Designing a nanobody against the sulfur-relay protein TusB

The target is TusB from Actinobacillus delphinicola, part of the sulfur transfer complex that helps bacteria modify certain tRNAs; the chain used here may be only one domain of it.

Target sequence: MLYTFSQSQYDLAEMTKIWQNLTEQDVVLFWQNGVNFLVKNLTHFRPNLCQVCVLKNDVEARGFMPYFLKDKAIRIVTMDECVTLTEHYHPQLAF

The site combines a helix bearing Glu81, Thr84, Leu85 and His88, a strand with Arg75, Ile76 and Val77, and nearby loops that contribute Gln51, Lys72, Thr78 and Tyr89. Lys56 and Leu69 lie on other helices. It therefore offers positive charge, an acidic residue and greasy patches close together.

The binder is a nanobody, numbered sequentially along the chain shown rather than by an antibody scheme.

Starting binder sequence: QVQLVESGGGLVQPGRSLRLSCAASGYRIRNVGAAWYRQAPGKQRELVASIDSDGDTYYADSVKGRFTISRDNGKNTVYLQMNSLKPEDTAVYYCNVLLSRYWGQGTQVTVSS

Modelled complex:
Amino acid sequence: MLYTFSQSQYDLAEMTKIWQNLTEQDVVLFWQNGVNFLVKNLTHFRPNLCQVCVLKNDVEARGFMPYFLKDKAIRIVTMDECVTLTEHYHPQLAF
Amino acid sequence: QVQLVESGGGLVQPGRSLRLSCAASGYRIRNVGAAWYRQAPGKQRELVASIDSDGDTYYADSVKGRFTISRDNGKNTVYLQMNSLKPEDTAVYYCNVLLSRYWGQGTQVTVSS
């Protein structure tokens, strides 16, 4: 399953529930303002069972690249890679 | 579907070099990011290097300046050039494509006197 997060704020209780249901076959993508949420919460929303990634363009536009270069657990992906993820991960849930 | 086959591992002395290859089949890797992970006994699997579809590369601090990830889209193959190998580089190295979806079986690298 592909989970996408585009907003800068989410209910932490709801996010914790989503995180507890992730499996090794899932991918989590933060893009748009979702990269802001992840940067503020890096210690909580980390890869455990599945891969977590961020869209390169949105990270670069906000000057956040140093956070993700320092933190090697989260993958940096291009828009072309995001399109490919939507072709291979089903269903897709946008938040 | 996508199959990944790693090769090029082995036993080498400290300071030597190895080149790992990851041959992909069943899909063109051009538009998908690729990565090398490694896992030493009793440790968690860790990201070593990744290359995105734009050709930008990212490295763990422990290998930066010594390892180089590259891709040959014509051969549908990802490489890891590992120079100045150290005993702490000893691990099983795994190729990864499509993030959580496809992993190779791994190739053992052992750096020992």
């Amino acid at each position: 399953m592909l989970y996408t997060f585009s907003q800068s704020q989410y209910d932490l209780a709801e996010m914790t529930k989503i995180w507890q249901n992730l499996t090794e076959q899932d991918v989590v993508l933060f893009w748009q303002n979702g990269v802001n949420f992840l940067v503020k919460n890096l210690t909580h929303f980390r890869p455990n069972l599945c891969q977590v990634c961020v869209l390169k363009n949105d990270v670069e536009a906000r000057g956040f690249m140093p956070y993700f270069l320092k933190d090697k657990a989260i993958r940096i992906v291009t828009m072309d890679e995001c399109v490919t993820l939507t072709e291979h991960y089903h269903p897709q849930l946008a938040f | 579907q996508v199959q990944l086959v790693e090769s090029g591992g082995g036993l080498v002395q400290p300071g030597r070099s190895l080149r790992l290859s990851c041959a992909a089949s069943g899909y063109r890797i051009r538009n998908v990011g690729a990565a090398w992970y490694r896992q030493a006994p009793g440790k968690q699997r860790e990201l070593v290097a990744s290359i995105d579809s734009d050709g930008d590369t990212y490295y763990a601090d422990s290998v930066k300046g010594r390892f180089t990830i590259s891709r040959d889209n014509g051969k549908n193959t990802v490489y890891l050039q590992m120079n100045s190998l150290k005993p702490e580089d000893t691990a099983v190295y795994y190729c990864n494509v499509l993030l959580s979806r496809y992993w190779g079986q791994g190739t053992q690298v052992t750096v020992s006197s």

Every structure and every change in binding described below was computed, by a model that scores predicted interfaces; none was measured. The starting binder served as the first template.

The first candidate carried Leu99→Tyr in CDR3, and it scored far below the template. Leu99 had been in contact with the target's Val27, Gln51, Cys53, Arg75 and Leu85. With tyrosine there, the model no longer settled on a reliable placement. The added bulk and polar hydroxyl probably suit this largely enclosed neighborhood poorly. The template was kept.

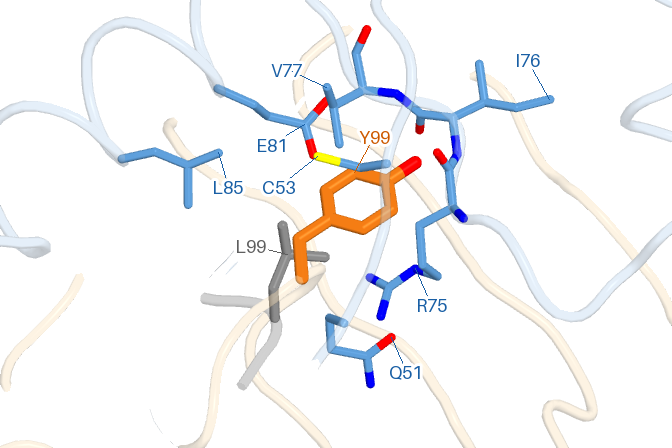
Leu99→Tyr laid onto the earlier design's pose, with the old side chain gray, the new one orange and target residues including Gln51, Arg75 and Leu85 blue. Dashes in these pictures mark polar contacts in a single prediction; only those that persist from model to model count as bonds in the text.

The next candidate combined Val32→Leu and Ala34→Glu in CDR1 with Tyr59→Ser in CDR2. The calculation strongly disfavored the set. Leu32 still touched the target's Thr84, and positions 34 and 59 made only marginal contact before and after. Elsewhere, binder Tyr27 and Leu98 lost His88. A buried negative charge at position 34 could be costly, but the three edits cannot be separated. The template stood.

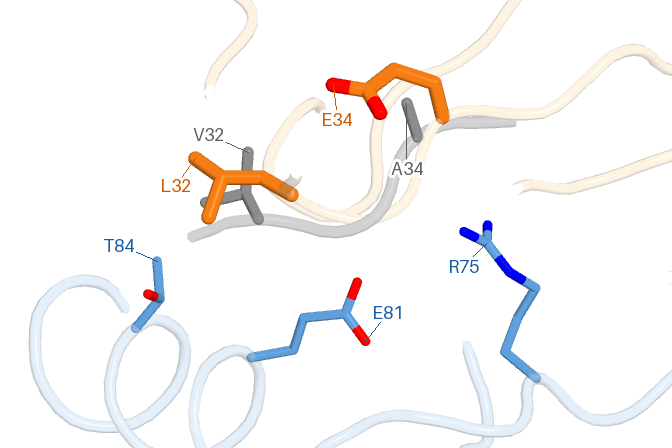
Val32→Leu and Ala34→Glu, shown with target residues Arg75, Glu81 and Thr84.

Tyr27→Asn, in CDR1, left the predicted binding about where it was. Tyr27 had rested against the target's His88, while Asn27 made no lasting contact. Binder Tyr37 lost its hydrogen bond to Arg75 but gained contact with Gln51, so small gains may have offset the losses. The edit was not carried forward.

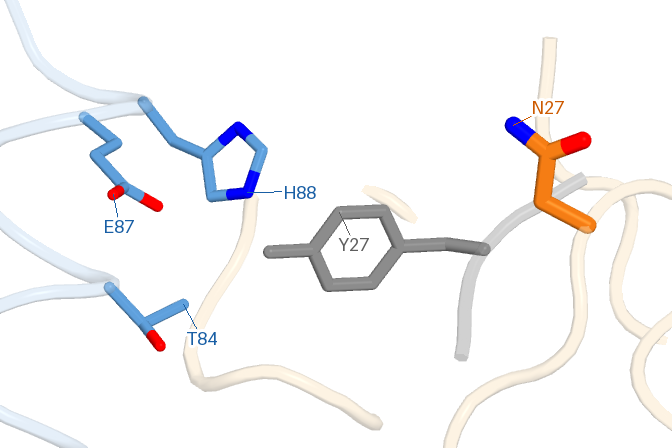
Tyr27→Asn, shown with target residues Thr84, Glu87 and His88.

At position 96 in CDR3, Asn96→Trp was tried, and predicted binding was weaker. Asn96 had hydrogen-bonded to the target's Arg75; Trp96 bonded to and leaned on Gln51 instead. Tyr37 also lost its hydrogen bonds to Gln51 and Arg75. The large ring probably displaced a compact polar arrangement. The template did not change.

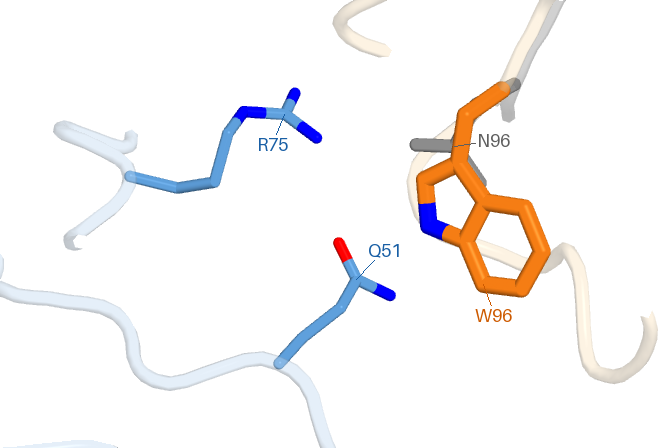
Asn96→Trp, shown with target residues Gln51 and Arg75.

Another candidate joined Val32→Ala, Ala34→Ser and Tyr58→Arg, the last in CDR2. It scored below the template. Ala32 had little left to offer Thr84, and Arg58 kept contact with the target's Ile76 but lost Leu69. Placing a positive charge near a lysine-rich surface may also have hurt, though the edits were tested only together. None was retained.

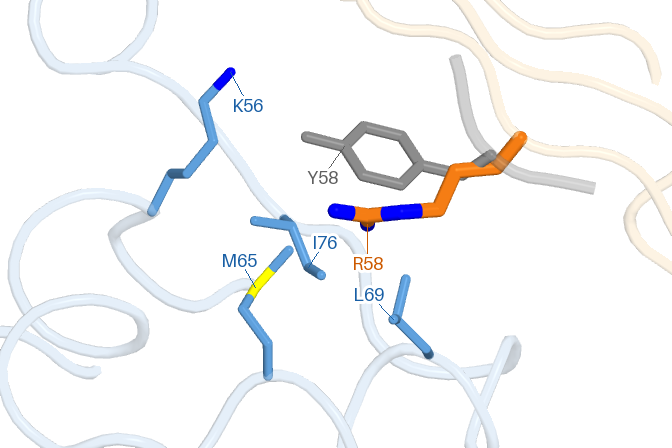
Tyr58→Arg, shown with target residues Lys56, Met65, Leu69 and Ile76.

Asp52→Met and Tyr59→Asp in CDR2 were then paired with Arg101→Trp in CDR3, and the complex was predicted to be strongly destabilized. Asp52 had formed a salt bridge with the target's Lys56; uncharged Met52 could only touch it, along with Ile76 and Thr78. Arg101 had hydrogen-bonded through its side chain to the backbone of His88 and through its own backbone to Tyr89, and Trp101 did neither. Losing those polar links is a plausible cause, but the share of each edit is unknown. The template stayed in place.

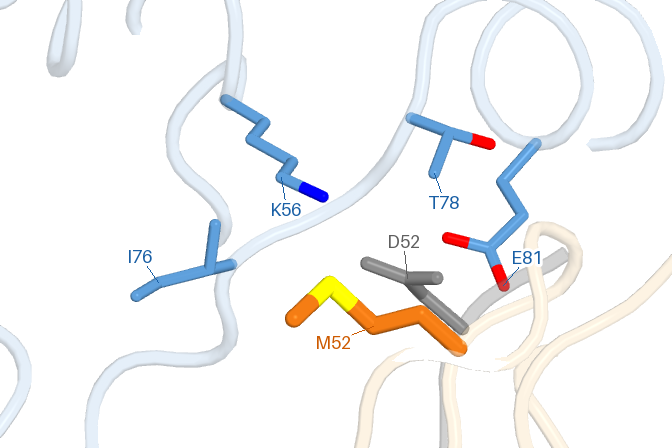
Asp52→Met, shown with target residues Lys56, Ile76, Thr78 and Glu81.

Position 99 came up again with Leu99→Phe, which was disfavored by the calculation. Phe99 contacted the target's Val77, Glu81 and Leu85, giving up Val27, Gln51, Cys53 and Arg75. Nearby, Ser100 lost its side-chain hydrogen bond to the backbone of Gln51. Even without tyrosine's hydroxyl, an aromatic ring seems too large here. Leu99 remained.

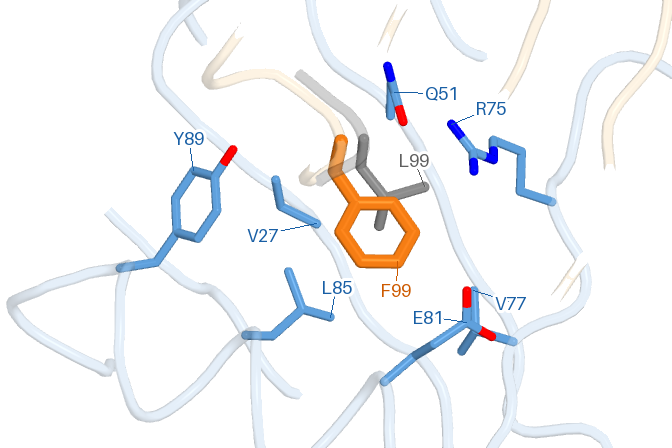
Leu99→Phe, shown with target residues including Gln51, Arg75, Val77, Glu81 and Leu85.

A further candidate carried Asn31→Arg in CDR1 with Ser50→Gly and Asp54→Gly in CDR2. It scored far below the template. Arg31 gained a salt bridge with the target's Glu87, but Gly54 could not replace Asp54's salt bridge with Lys56, and Tyr37 lost its hydrogen bonds to Gln51 and Arg75. One new charge pair apparently did not compensate, although the edits' separate effects cannot be told apart. The template was unchanged.

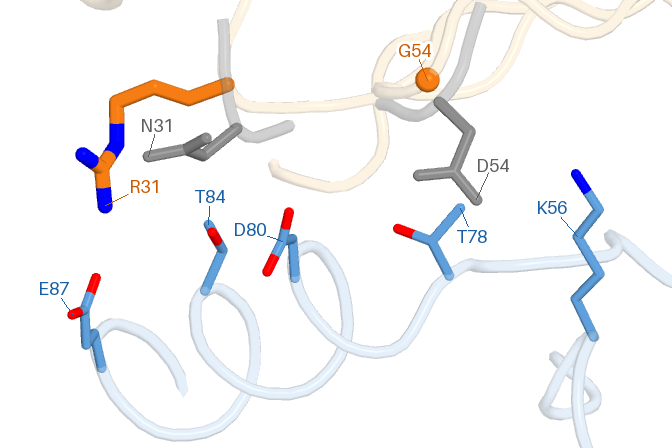
Asn31→Arg and Asp54→Gly, shown with target residues Lys56, Thr78, Asp80, Thr84 and Glu87.

Val32→His, tested alone in CDR1, gave weaker predicted binding. His32 kept Val32's contact with Thr84 and even added a hydrogen bond to it, so the local picture does not explain the result. Losses elsewhere may: Tyr27 left His88, Tyr37 lost its bond to Arg75, and Asp61 lost its salt bridge with Lys72. Val32 was kept.

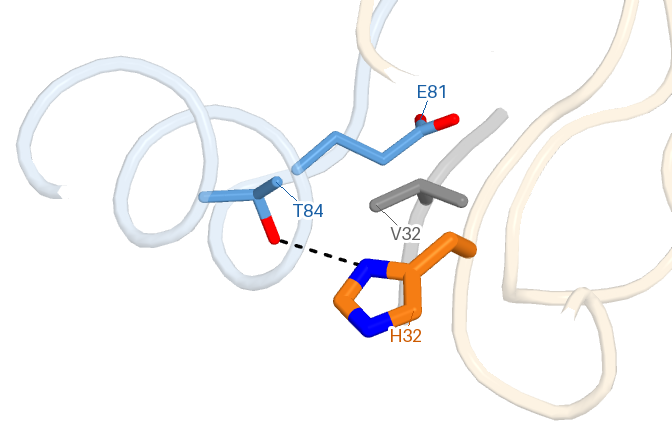
Val32→His, shown with target residues Glu81 and Thr84.

The next candidate brought together Ser50→Asp in CDR2 and Leu98→Val and Ser100→Gly in CDR3. It scored above the template, and all three edits were carried forward. Ser50 had hardly met the target, whereas Asp50 formed salt bridges with Lys72 and Arg75, a natural match of opposite charges. Val98 kept contact with Thr84 and His88 but lost a backbone hydrogen bond to Tyr89. Gly100 gave up Ser100's hydrogen bonds, while Leu99 gained one from its backbone to Tyr89. This trial alone does not show which edit mattered most.

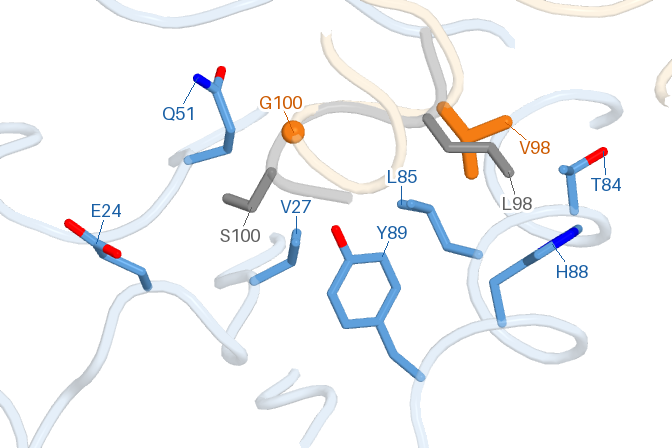
Leu98→Val and Ser100→Gly, shown with target residues including Gln51, Thr84, His88 and Tyr89.

On this new template, Leu99→Val was favored by the calculation and became part of the next one. Val99 touched only the target's Gln51 and Arg75, releasing Cys53, Val77 and Leu85, but it preserved the backbone hydrogen bond to Tyr89. Gly100 gained a backbone bond to Tyr89 as well, and Tyr102 gained one to His88. A smaller greasy side chain probably fits better here, in keeping with the poorer scores of the two aromatic rings.

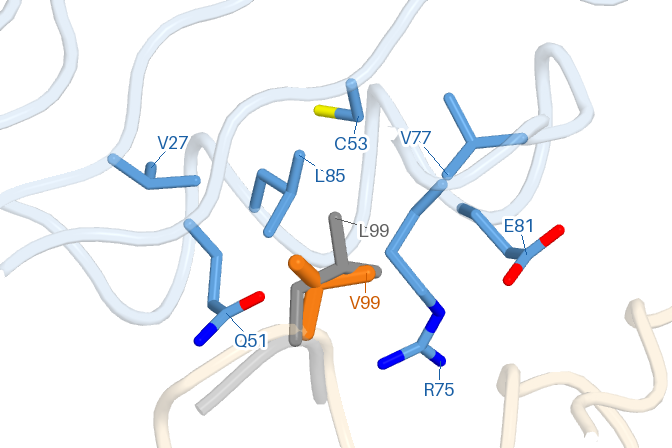
Leu99→Val, shown with target residues including Gln51, Cys53, Arg75, Val77 and Leu85.

Gly100→Ser then tested a return to the original residue at that position, and predicted binding was much weaker. Ser100 kept the backbone hydrogen bond to Tyr89, so its own contacts do not account for the drop. Tyr37, however, lost Gln51, and Leu47 lost Arg75. Even a small side chain may disturb the way this loop settles. Gly100 stayed.

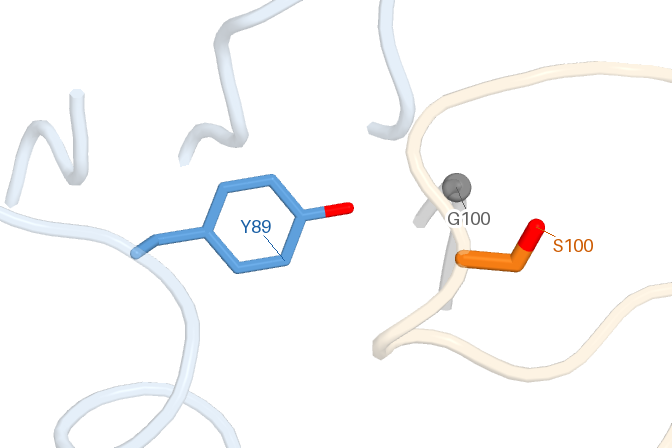
Gly100→Ser, with the old binder laid onto the new pose and target residue Tyr89 drawn.

Asp50→Glu was predicted to make almost no difference. Glu50 preserved the salt bridges with the target's Lys72 and Arg75 and added a hydrogen bond to the backbone of Ile76. Both residues carry the same negative charge, which probably matters more here than the extra length. Asp50 was retained.

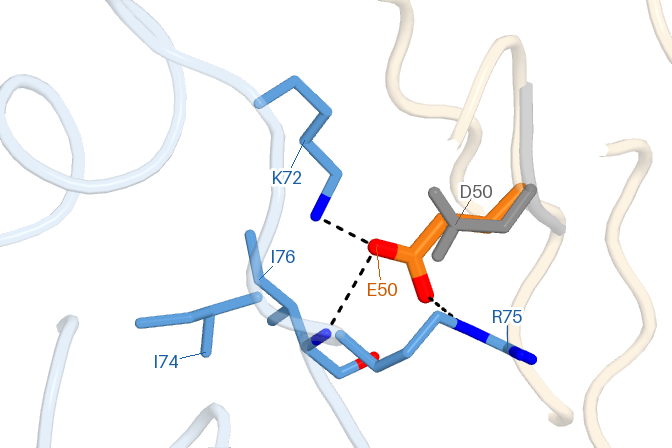
Asp50→Glu, shown with target residues Lys72, Ile74, Arg75 and Ile76.

Gly33→Phe in CDR1, Tyr58→Phe in CDR2 and Asn96→Thr in CDR3 were combined next, and the calculation disfavored them heavily. The template had used Gly33's backbone to bond Glu81, Tyr58 to cover Leu69, Lys72 and Ile76, and Asn96 to bond Arg75; the model could not place the altered binder with confidence. Putting a large ring where glycine had been is a likely disruption, but no single edit can be blamed. The template held.

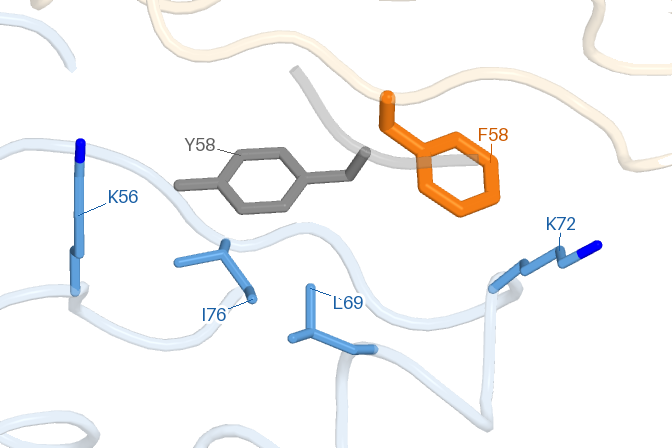
Tyr58→Phe, shown with target residues Lys56, Leu69, Lys72 and Ile76.

Tyr59→Ser, now on its own, scored level with the template. Both residues only grazed the target's Leu69 and Lys72, which suggests that this position lies at the margin of the interface. Tyr59 was left in place.

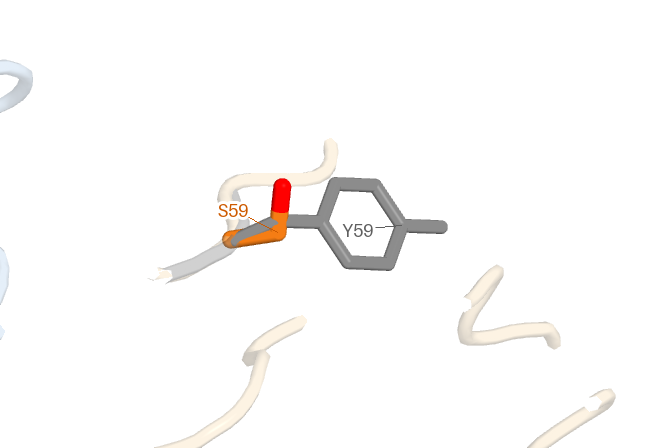
Tyr59→Ser in CDR2, with no target residue close enough to be drawn.

Asp56→Asn, also in CDR2, was similarly neutral in the calculation. It removed a negative charge and with it a salt bridge to the target's Lys56. Asp52 and Asp54 also pair with that lysine, so the third acid may be redundant. The template kept Asp56.

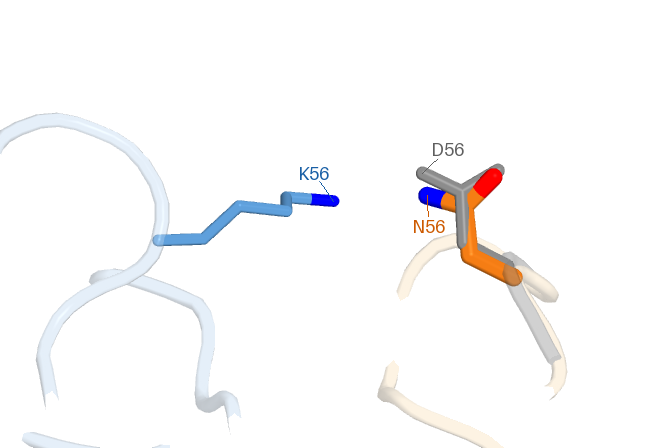
Asp56→Asn, shown with target residue Lys56.

Finally, Asn96→Met was predicted to destabilize the complex severely. Met96 had no lasting contact with the target, the whole binding pose shifted, and Tyr37 lost its bonds to Gln51 and Arg75. A greasy side chain cannot replace Asn96's hydrogen bond to Arg75, which probably helps hold the pose. The edit was dropped.

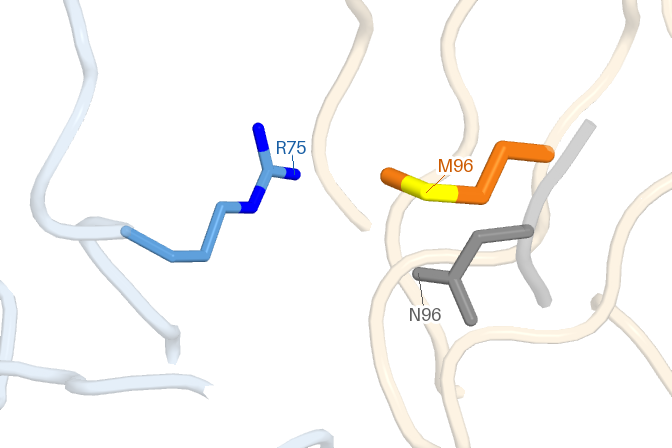
Asn96→Met, shown with target residue Arg75.

The best design is therefore the template that carried Ser50→Asp, Leu98→Val, Leu99→Val and Ser100→Gly. It scored far above the starting binder, with a confidently predicted interface.

Final binder sequence: QVQLVESGGGLVQPGRSLRLSCAASGYRIRNVGAAWYRQAPGKQRELVADIDSDGDTYYADSVKGRFTISRDNGKNTVYLQMNSLKPEDTAVYYCNVVVGRYWGQGTQVTVSS

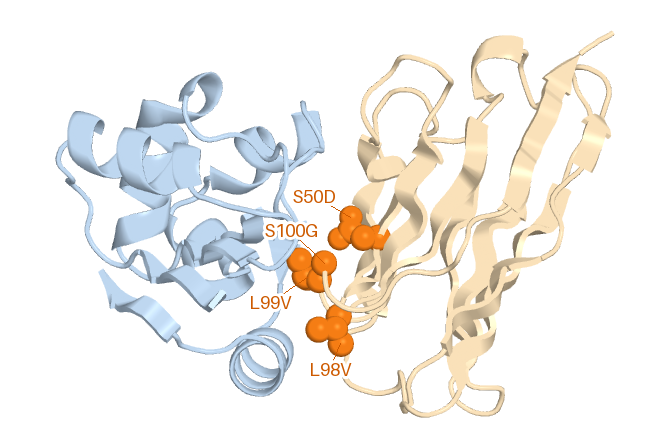
The whole final complex, with the target pale blue, the binder pale orange and the side chains that differ from the start as orange spheres.

Taken together, the predictions favor a binder that answers this target's positive charge with acids. At position 50, aspartate or glutamate can pair with Lys72 and Arg75. Asp52 and Asp54 pair with Lys56, and the candidates that lost either one scored far worse, though always alongside other edits; Asp56 appears dispensable. Position 96 favors asparagine, a compact polar residue that reaches Arg75: tryptophan and methionine both scored lower, and threonine was tried only in company.

In CDR3, position 99 favors a small greasy residue, with valine ahead of leucine and both aromatics behind. Val98 keeps contact with Thr84 and His88, but its own contribution was never isolated. Position 100 favors glycine, at least in the later template. In CDR1, Val32 is the safest choice among those tested, while Tyr27, like Tyr59 in CDR2, appears tolerant of change. What the predictions advise against is bulk at position 99, loss of polarity at position 96 and, more tentatively, positive charge at position 58 or a large side chain at position 33. Whether the final design binds in reality remains unknown.